The most distinctive feature of this site is a loop phenylalanine that sits exposed on the target's surface, flanked by a strand leucine and a strand tryptophan and ringed by arginines. The target is an SSI family serine proteinase inhibitor from Streptomyces, a family known for blocking subtilisin-like proteases. The binder is a minibinder of 67 residues.

Target sequence: MTRRFRRLARTPLLVPVLAALTLAAAAPSPPQSQETRPLGRFRLSLHEGPSPSGRVLARAVLNCFPSDGSTHPHPAQACEVLSRARGDFAALRPHNRPCPMVSRPVTAVAEGTWRGEPRGFAHTYANRCAAETGTARVFALAPSRGRGAG

Starting binder sequence: QAASPRDFEFDDGEEDFIIEGASLQLGGSVSYETIKRVYRELKRQKPRFKDSDALLAALIAAARAQQ

The two are predicted to dock like this:
Amino acid sequence: MTRRFRRLARTPLLVPVLAALTLAAAAPSPPQSQETRPLGRFRLSLHEGPSPSGRVLARAVLNCFPSDGSTHPHPAQACEVLSRARGDFAALRPHNRPCPMVSRPVTAVAEGTWRGEPRGFAHTYANRCAAETGTARVFALAPSRGRGAG
Amino acid sequence: QAASPRDFEFDDGEEDFIIEGASLQLGGSVSYETIKRVYRELKRQKPRFKDSDALLAALIAAARAQQ
């Protein structure tokens, strides 16, 4: 009687070792949240009075190159103006437009990044017209909700 | 979308940021030198764009087509 039938079942059960194929390859995917990464990104605000701590009159997000996700009223134009100043708000060239000679100080604030580098700006203007004109309308922001209504 | 479609005039400084912006959006899938070459080709066609976003979108699309 030949007991050789059991030796034909030498299928090496090494196939399960291929489970190693698996998902150790669960190498972490790159973060998915960076689908759109703008060259520049700023939070802009205007504050009542001569200080950044004053009541917020208006704020916007400004994304540049591309401007997608911005809340600024004219983000592409603002970015083009800002790029001519190489992302430096202090180097923005004022528009040559007259403003009323009214003293109602506002403080313009920008916080963000340009080409991966942190950028900040704060400057007090005599009034809102001067803030808009003095920044070539980069700070021509939509008013905060409830401003003017209260 | 304040501006009507017209020729977008490019400042040299704006060109660098447009190319760099496209490179960021492409995530390294297209080399900076390729994007720069595609940009020069696109510019020779004297295209009309309403703003830099429209130009940037066209540049990204054209750069992808090189793949």

The phenylalanine is F65. Beside it lie L39 and W114, with P66 and S67 next along the loop, and the arginines are R84, R86 and R115. In the starting design, helix 1 of the binder covers most of this surface. Its F17 reaches L39, F65 and W114, its E14 and E20 pair with R84 and R115, and the side chain of Q25 hydrogen-bonds to the backbone of R37. Helix 3 adds L56 against F65 and P66, S52 at E80, and D53 at S67.

Every structure and every outcome described here is computed; none has been measured.

### Trial 1: A2G/L24Y

Binder A2 lies in the N-terminal loop and has no steady contact with the target. L24, on helix 1, rests against target L39. The mutant is strongly disfavored by the calculation, so the start remains the best design so far. G2 still touches nothing, while Y24 leaves L39 and lies against R37 instead. A likely reason is that the larger, more polar tyrosine suits the greasy spot at L39 less well than leucine, though the two changes are not separated.

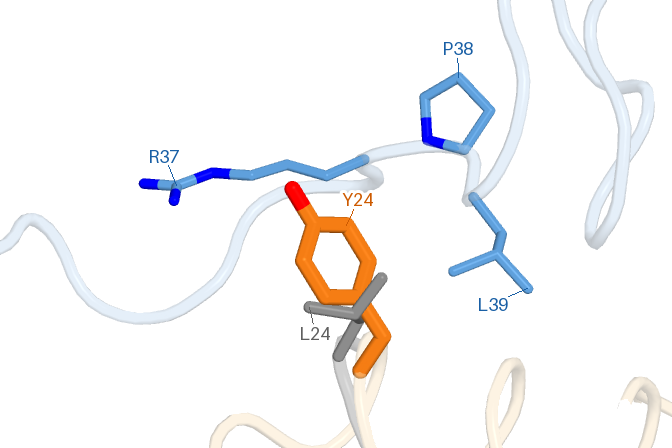
L24Y beside target residues R37, P38 and L39, with the old side chain in gray, the new one in orange and the target in blue. Here and below, any dashes link polar atoms that lie close in one sampled model; only those that persist from model to model count as bonds in the text.

### Trial 2: Q25K/D53L

The side chain of binder Q25 hydrogen-bonds to the backbone of R37 and touches P66. D53, on helix 3, hydrogen-bonds to S67 through both that residue's side chain and its backbone. Together these changes are expected to hurt badly, and the start is kept. The model gives no dependable placement for the mutant, so its new contacts are unknown. Lysine would bring positive charge close to R37, and leucine cannot replace aspartate's hydrogen bonds; either could plausibly contribute.

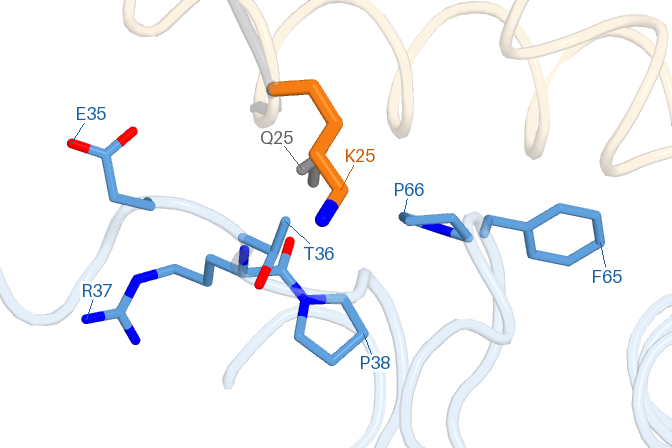
Q25K laid onto the earlier design's pose, near target residues E35, T36, R37, P38, F65 and P66.

### Trial 3: A2S/G21L

A2 is again a residue without a steady target contact. G21, on helix 1, only grazes L39 and F65, as a residue with no side chain would. The calculation disfavors this mutant by a wide margin, and the start stays in place. No reliable pose emerges. Leucine adds bulk where the helix runs close to the target, so crowding is a reasonable guess, but the model does not show it directly.

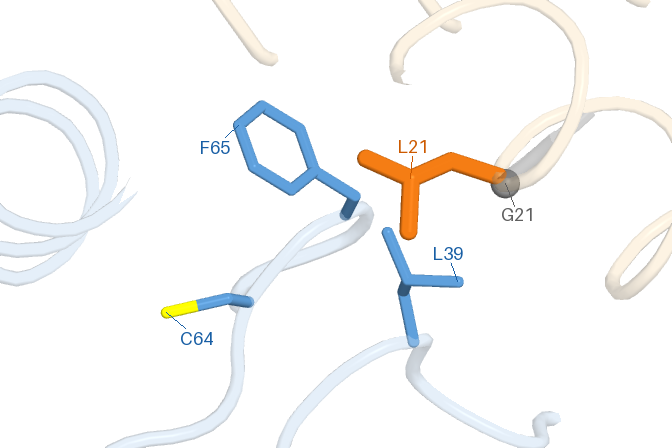
G21L laid onto the earlier design's pose, near target residues L39, C64 and F65.

### Trial 4: G13D/E14V

G13 barely meets R86 at the start of helix 1. Next to it, E14 touches S83 and R84 and forms a salt bridge with R84. This mutant is favored by the calculation, and both changes are carried forward in the new best design so far. D13 now forms a salt bridge with R86, while V14 lies against F65, E80 and R84. Unchanged D11 picks up a salt bridge with R84, and L24 gains contact with R37. The likely gain is a second acid-arginine pairing alongside a greasy contact at F65, with the credit shared between the two changes.

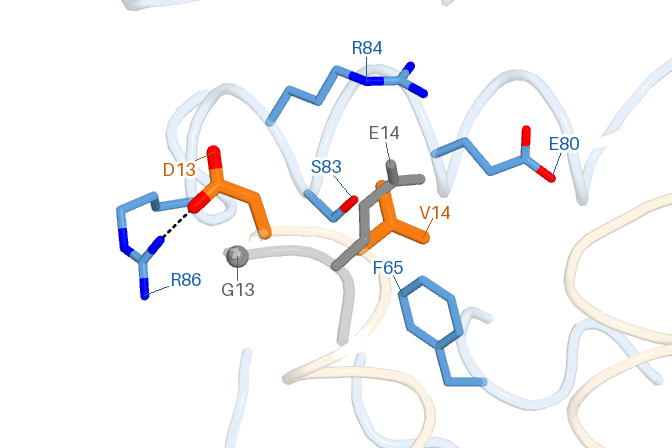
G13D and E14V beside target residues F65, E80, S83, R84 and R86.

### Trial 5: P5Q/R6I

Both residues sit in the binder's N-terminal loop, and neither has a steady contact with the target. The calculation sees essentially no difference, so the G13D/E14V design stands. Q5 and I6 also remain clear of the target. That fits the result: swapping side chains that do not meet the target leaves the predicted interface much as it was.

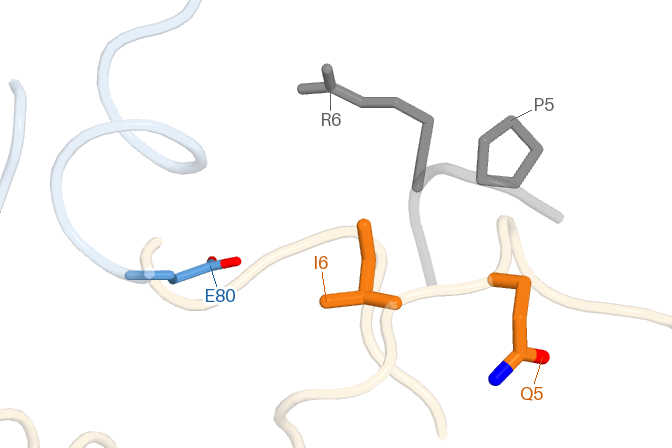
R6I and P5Q, with the old binder laid onto the new pose, near target residue E80.

### Trial 6: D11G/D51Y

D11, in the loop before helix 1, forms a salt bridge with R84. D51, in the loop before helix 3, lies against A76. Making both changes is expected to hurt severely, and the best design so far is unchanged. The mutant has no trustworthy pose. Glycine removes the charge that pairs with R84, and tyrosine is much larger than the aspartate beside A76, but the result does not say which matters more.

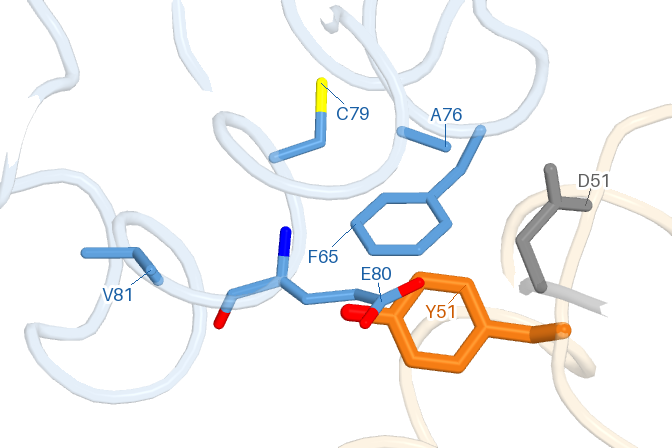
D51Y laid onto the earlier design's pose, near target residues F65, A76, C79, E80 and V81.

### Trial 7: F17L/G21V

F17 is the broadest contact on helix 1, touching L39, F65, S83, R86, W114 and R115. G21, one turn along, just brushes L39 and F65. The mutant falls far behind in the calculation and is set aside. L17 keeps L39, F65, W114 and R115 but loses S83 and R86. V21 gains firm contact with L39 and F65, yet V14 leaves R84, E20 no longer lies against R115, and L24 leaves R37. One reading is that bulk at position 21 disturbs its neighbors, though F17L may share the blame.

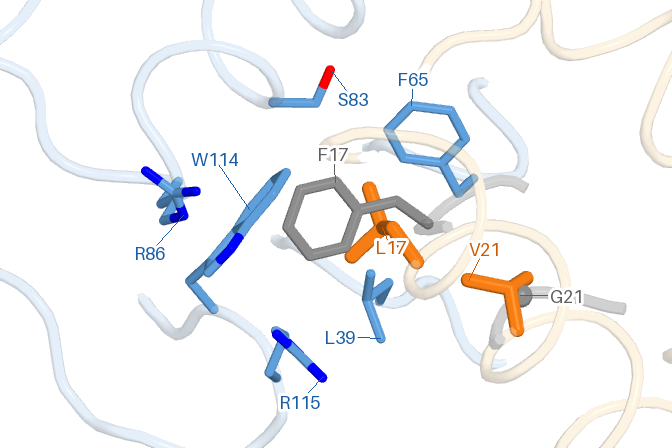
F17L and G21V beside target residues L39, F65, S83, R86, W114 and R115.

### Trial 8: F8H/E20M

F8, in the N-terminal loop, lies against E80. E20, on helix 1, touches L39 and R115 and forms a salt bridge with R115. Neither favored nor disfavored, this mutant comes out about level, and the best design so far is kept. H8 loses its steady target contact, but nearby F10 takes up E80. M20 still covers L39 and R115 without the salt bridge. Methionine's long, greasy side chain may partly make up for the lost charge.

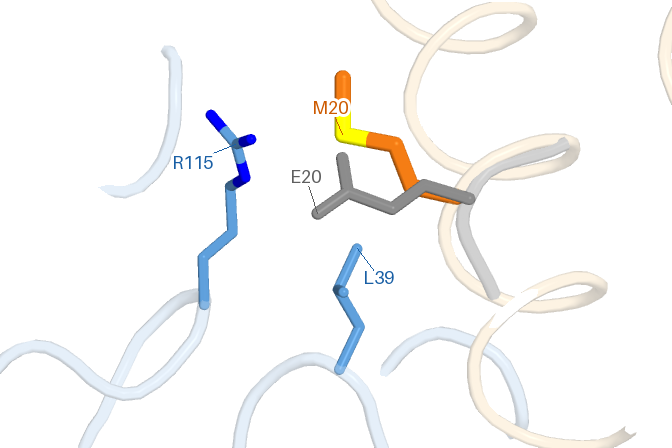
E20M beside target residues L39 and R115.

### Trial 9: E20W/D53L

E20 again starts with its salt bridge to R115 and its contact with L39, and D53 with its hydrogen bonds to S67. The mutant is strongly disfavored by the calculation and is not carried forward. No convincing pose is found. Tryptophan is bulky and uncharged where glutamate pairs with an arginine, and leucine gives up the hydrogen bonds at S67, so both changes are plausible causes.

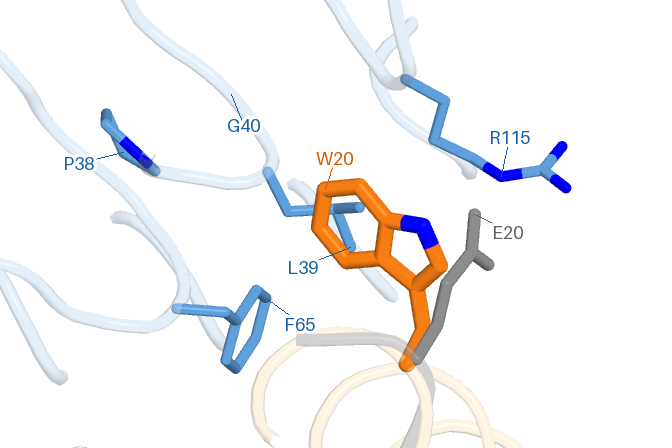
E20W laid onto the earlier design's pose, near target residues P38, L39, G40, F65 and R115.

### Trial 10: D16E/F17M

D16, on helix 1, has no steady target contact. F17 still spans L39, F65, S83, R86, W114 and R115. This pair is expected to help, and D16E/F17M joins G13D/E14V in the new best design so far. E16 forms salt bridges with R86 and R115, which the shorter aspartate does not. M17 keeps L39, F65, W114 and R115 but gives up S83 and R86. D13 gains contact with R84, and E20 no longer lies against R115, though its salt bridge there remains. The longer acid's reach to two arginines is the clearest gain, but the changes are not tested apart.

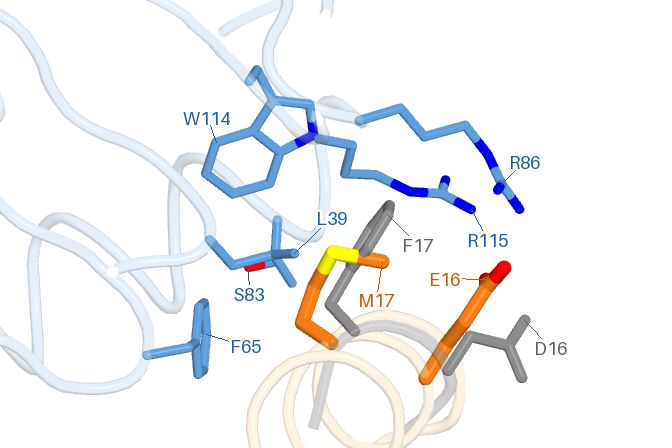
F17M and D16E beside target residues L39, F65, S83, R86, W114 and R115.

### Trial 11: M17Y/L24W

M17 touches L39, F65, W114 and R115. L24 lies against R37 and L39, and its backbone hydrogen-bonds to R37. The calculation disfavors this mutant, so the best design so far holds. Y17 regains S83 and R86, and W24 spreads over R37, L39, R115 and G116, with side-chain hydrogen bonds to the backbone of R37 and P38. Meanwhile V14 leaves F65 and E16 loses its salt bridge with R115. More contact does not mean a better prediction here; the two large aromatics may displace useful neighbors.

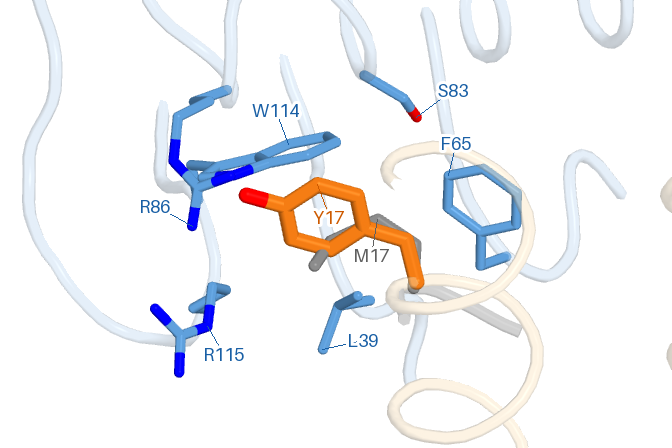
M17Y beside target residues L39, F65, S83, R86, W114 and R115.

### Trial 12: L24E/D51L

L24 starts with the same contacts at R37 and L39, and D51 lies against A76. Together the changes are expected to hurt severely, and neither is kept. The mutant yields no dependable pose. Glutamate would put a charge against greasy L39, which is a likely problem even with R37 nearby, but D51L could also contribute.

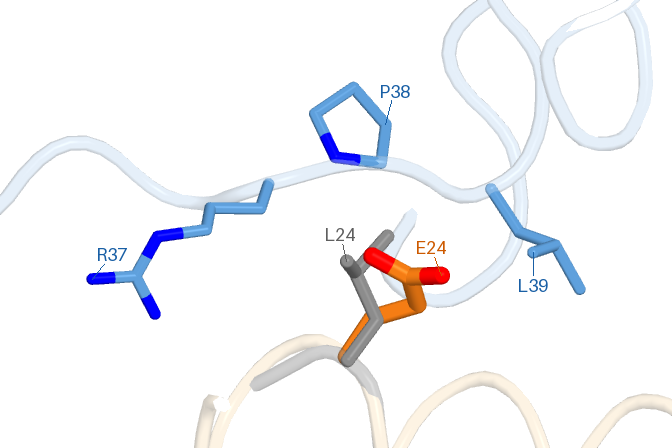
L24E laid onto the earlier design's pose, near target residues R37, P38 and L39.

### Trial 13: E16Q/L56Y

E16 holds salt bridges with R86 and R115, and L56, on helix 3, rests against F65 and P66. The outcome is a near tie, and the best design so far stays as it is. Q16 has no steady target contact, while Y56 keeps both F65 and P66. V14 gains S83, and the side chain of Q25 adds a hydrogen bond to the backbone of E35 but leaves P66. Tyrosine's aromatic ring suits the F65 and P66 surface, which may help offset the lost charge pairs.

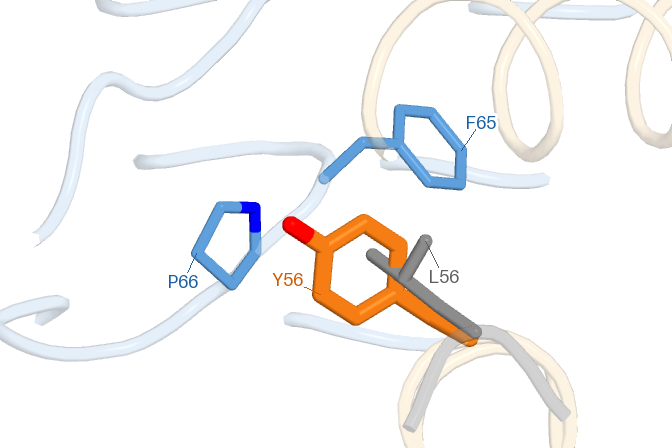
L56Y beside target residues F65 and P66.

### Trial 14: F8L/L56K

F8 touches E80, and L56 touches F65 and P66. The mutant is disfavored by a large margin and goes no further. L8 loses its steady contact, with F10 again moving in at E80. K56 keeps F65 but loses P66; V14 also leaves F65, L24 leaves R37, and Q25 loses its hydrogen bond to the backbone of R37. A charged lysine is a poor match for the greasy F65 and P66 patch, which is the likelier problem.

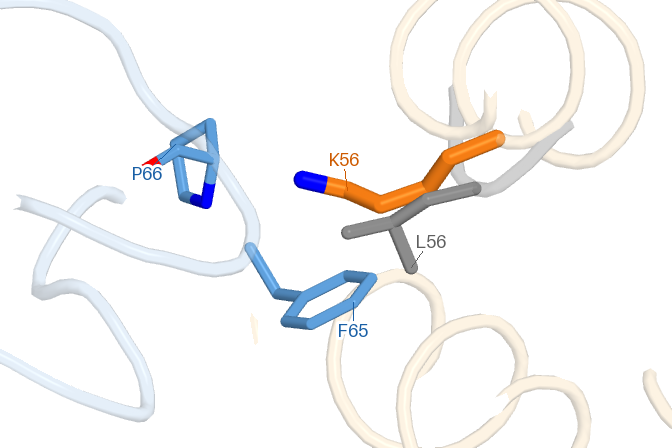
L56K beside target residues F65 and P66.

### Trial 15: D11N/Q25N

D11 touches R84 and forms a salt bridge with it. Q25 touches R37 and P66, and its side chain hydrogen-bonds to the backbone of R37. The calculation is indifferent to this mutant, so nothing is carried forward. N11 still lies against R84 without the salt bridge, and N25 keeps its hydrogen bond to the backbone of R37 but loses P66. D13 and V14 both leave R84. Keeping a polar amide at position 25 probably preserves what matters most there.

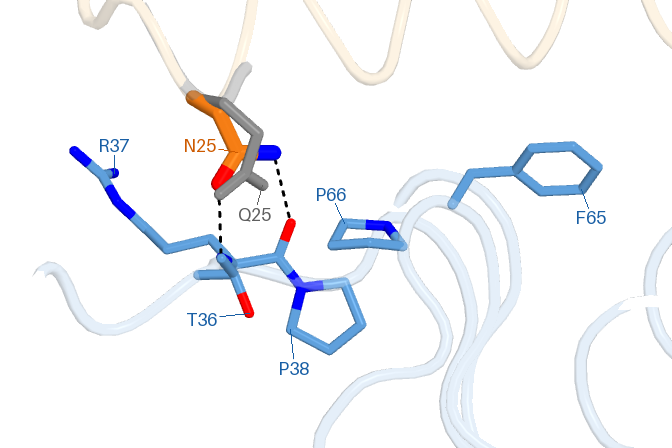
Q25N beside target residues T36, R37, P38, F65 and P66.

### Trial 16: D11N/E20I

D11 again pairs with R84, while E20 touches L39 and forms a salt bridge with R115. This mutant is expected to hurt, and the best design so far remains. N11 keeps its contact with R84, as in the previous trial, and I20 keeps only L39. Since D11N comes through that trial without a clear penalty, suspicion falls on E20I, which gives up R115 entirely; the pairing still leaves some doubt.

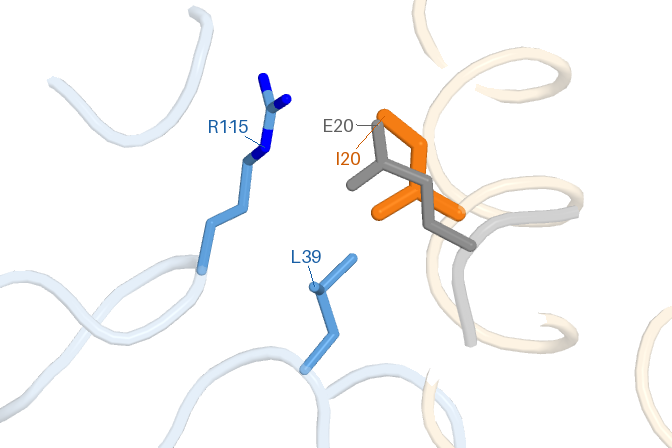
E20I beside target residues L39 and R115.

### Trial 17: M17Q/D53E

M17 covers L39, F65, W114 and R115, and D53 touches S67 and hydrogen-bonds to its side chain and backbone. The calculation disfavors the pair, and both are dropped. Q17 leaves F65 and forms side-chain hydrogen bonds to W114 and the backbone of S83. E53 keeps a hydrogen bond to the backbone of S67, adds one to the backbone of F65, and touches P66, S67 and A76. V14 loses F65 and E80. A polar side chain at 17 probably costs greasy contact at F65 that its new hydrogen bonds do not repay.

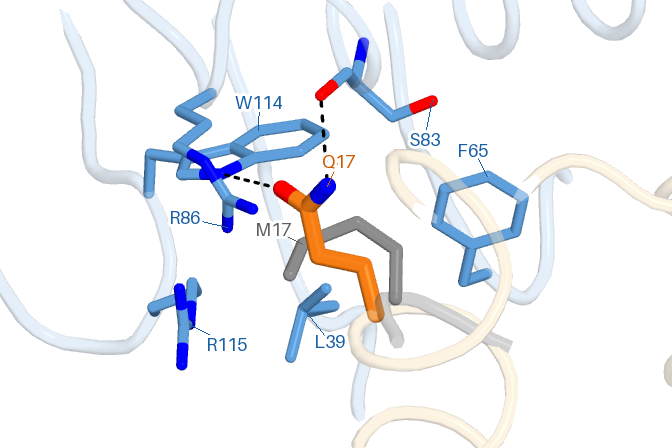
M17Q, with the old binder laid onto the new pose, near target residues L39, F65, S83, R86, W114 and R115.

### Trial 18: G21M/D51E

G21 barely meets L39 and F65, and D51 lies against A76. The mutant is strongly disfavored by the calculation and is not kept. M21 reaches L39, F65 and P66, and E51 still touches A76. However, L24 leaves R37, and Q25 loses both P66 and its hydrogen bond to the backbone of R37. The added bulk at 21 probably pushes aside better contacts nearby, though D51E is not cleared.

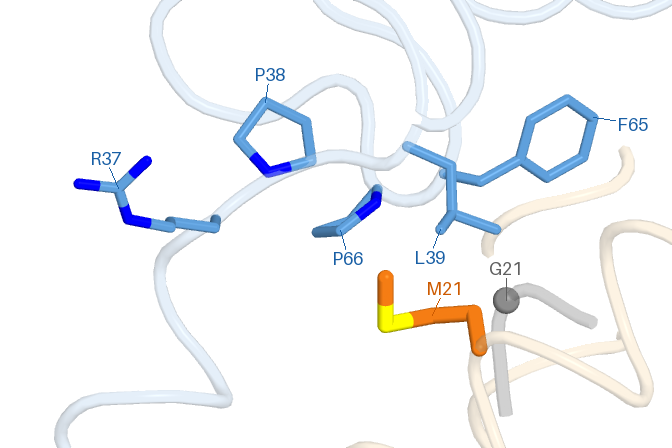
G21M beside target residues R37, P38, L39, F65 and P66.

### What this target wants from a binder

The final design carries G13D, E14V, D16E and F17M, and is predicted to be better than the start.

Final binder sequence: QAASPRDFEFDDDVEEMIIEGASLQLGGSVSYETIKRVYRELKRQKPRFKDSDALLAALIAAARAQQ

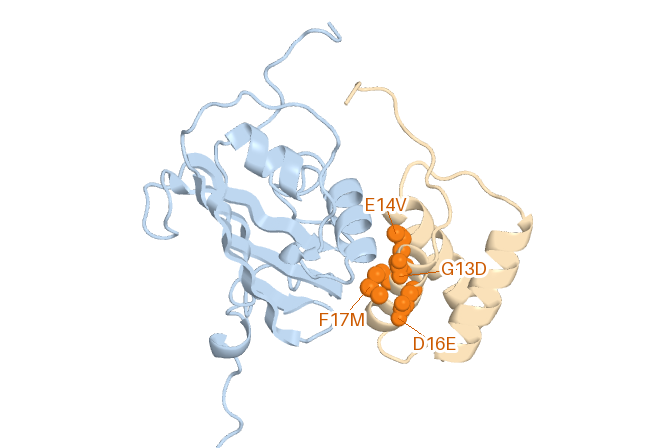
The whole final complex, with the target in pale blue, the binder in pale orange and the side chains that differ from the start as orange spheres.

The predictions favor a greasy center ringed by acids. Facing L39, F65 and W114, position 17 does best as methionine; leucine, tyrosine and glutamine all appear in disfavored pairs. Valine at 14 adds to this center, and leucine at 24 outlasts tyrosine, tryptophan and glutamate. Position 56 wants a greasy or aromatic side chain, with tyrosine tolerated and lysine suspect.

Around that center, acids at 11, 13, 16 and 20 face R84, R86 and R115. Not every salt bridge is essential: D11N, E16Q and E20M each appear in a mutant that comes out level. At 20, isoleucine and tryptophan look riskier.

At the edges, position 25 wants an amide that can reach the backbone of R37, and aspartate at 53 suits S67 better than leucine or, less certainly, glutamate. Position 51 is best left as aspartate, since every mutant that changes it is strongly disfavored, always with a partner change. The clearest thing to avoid is bulk at G21: leucine, valine and methionine all come with large predicted losses, even when they add contacts. The N-terminal loop at 5 and 6 has little influence.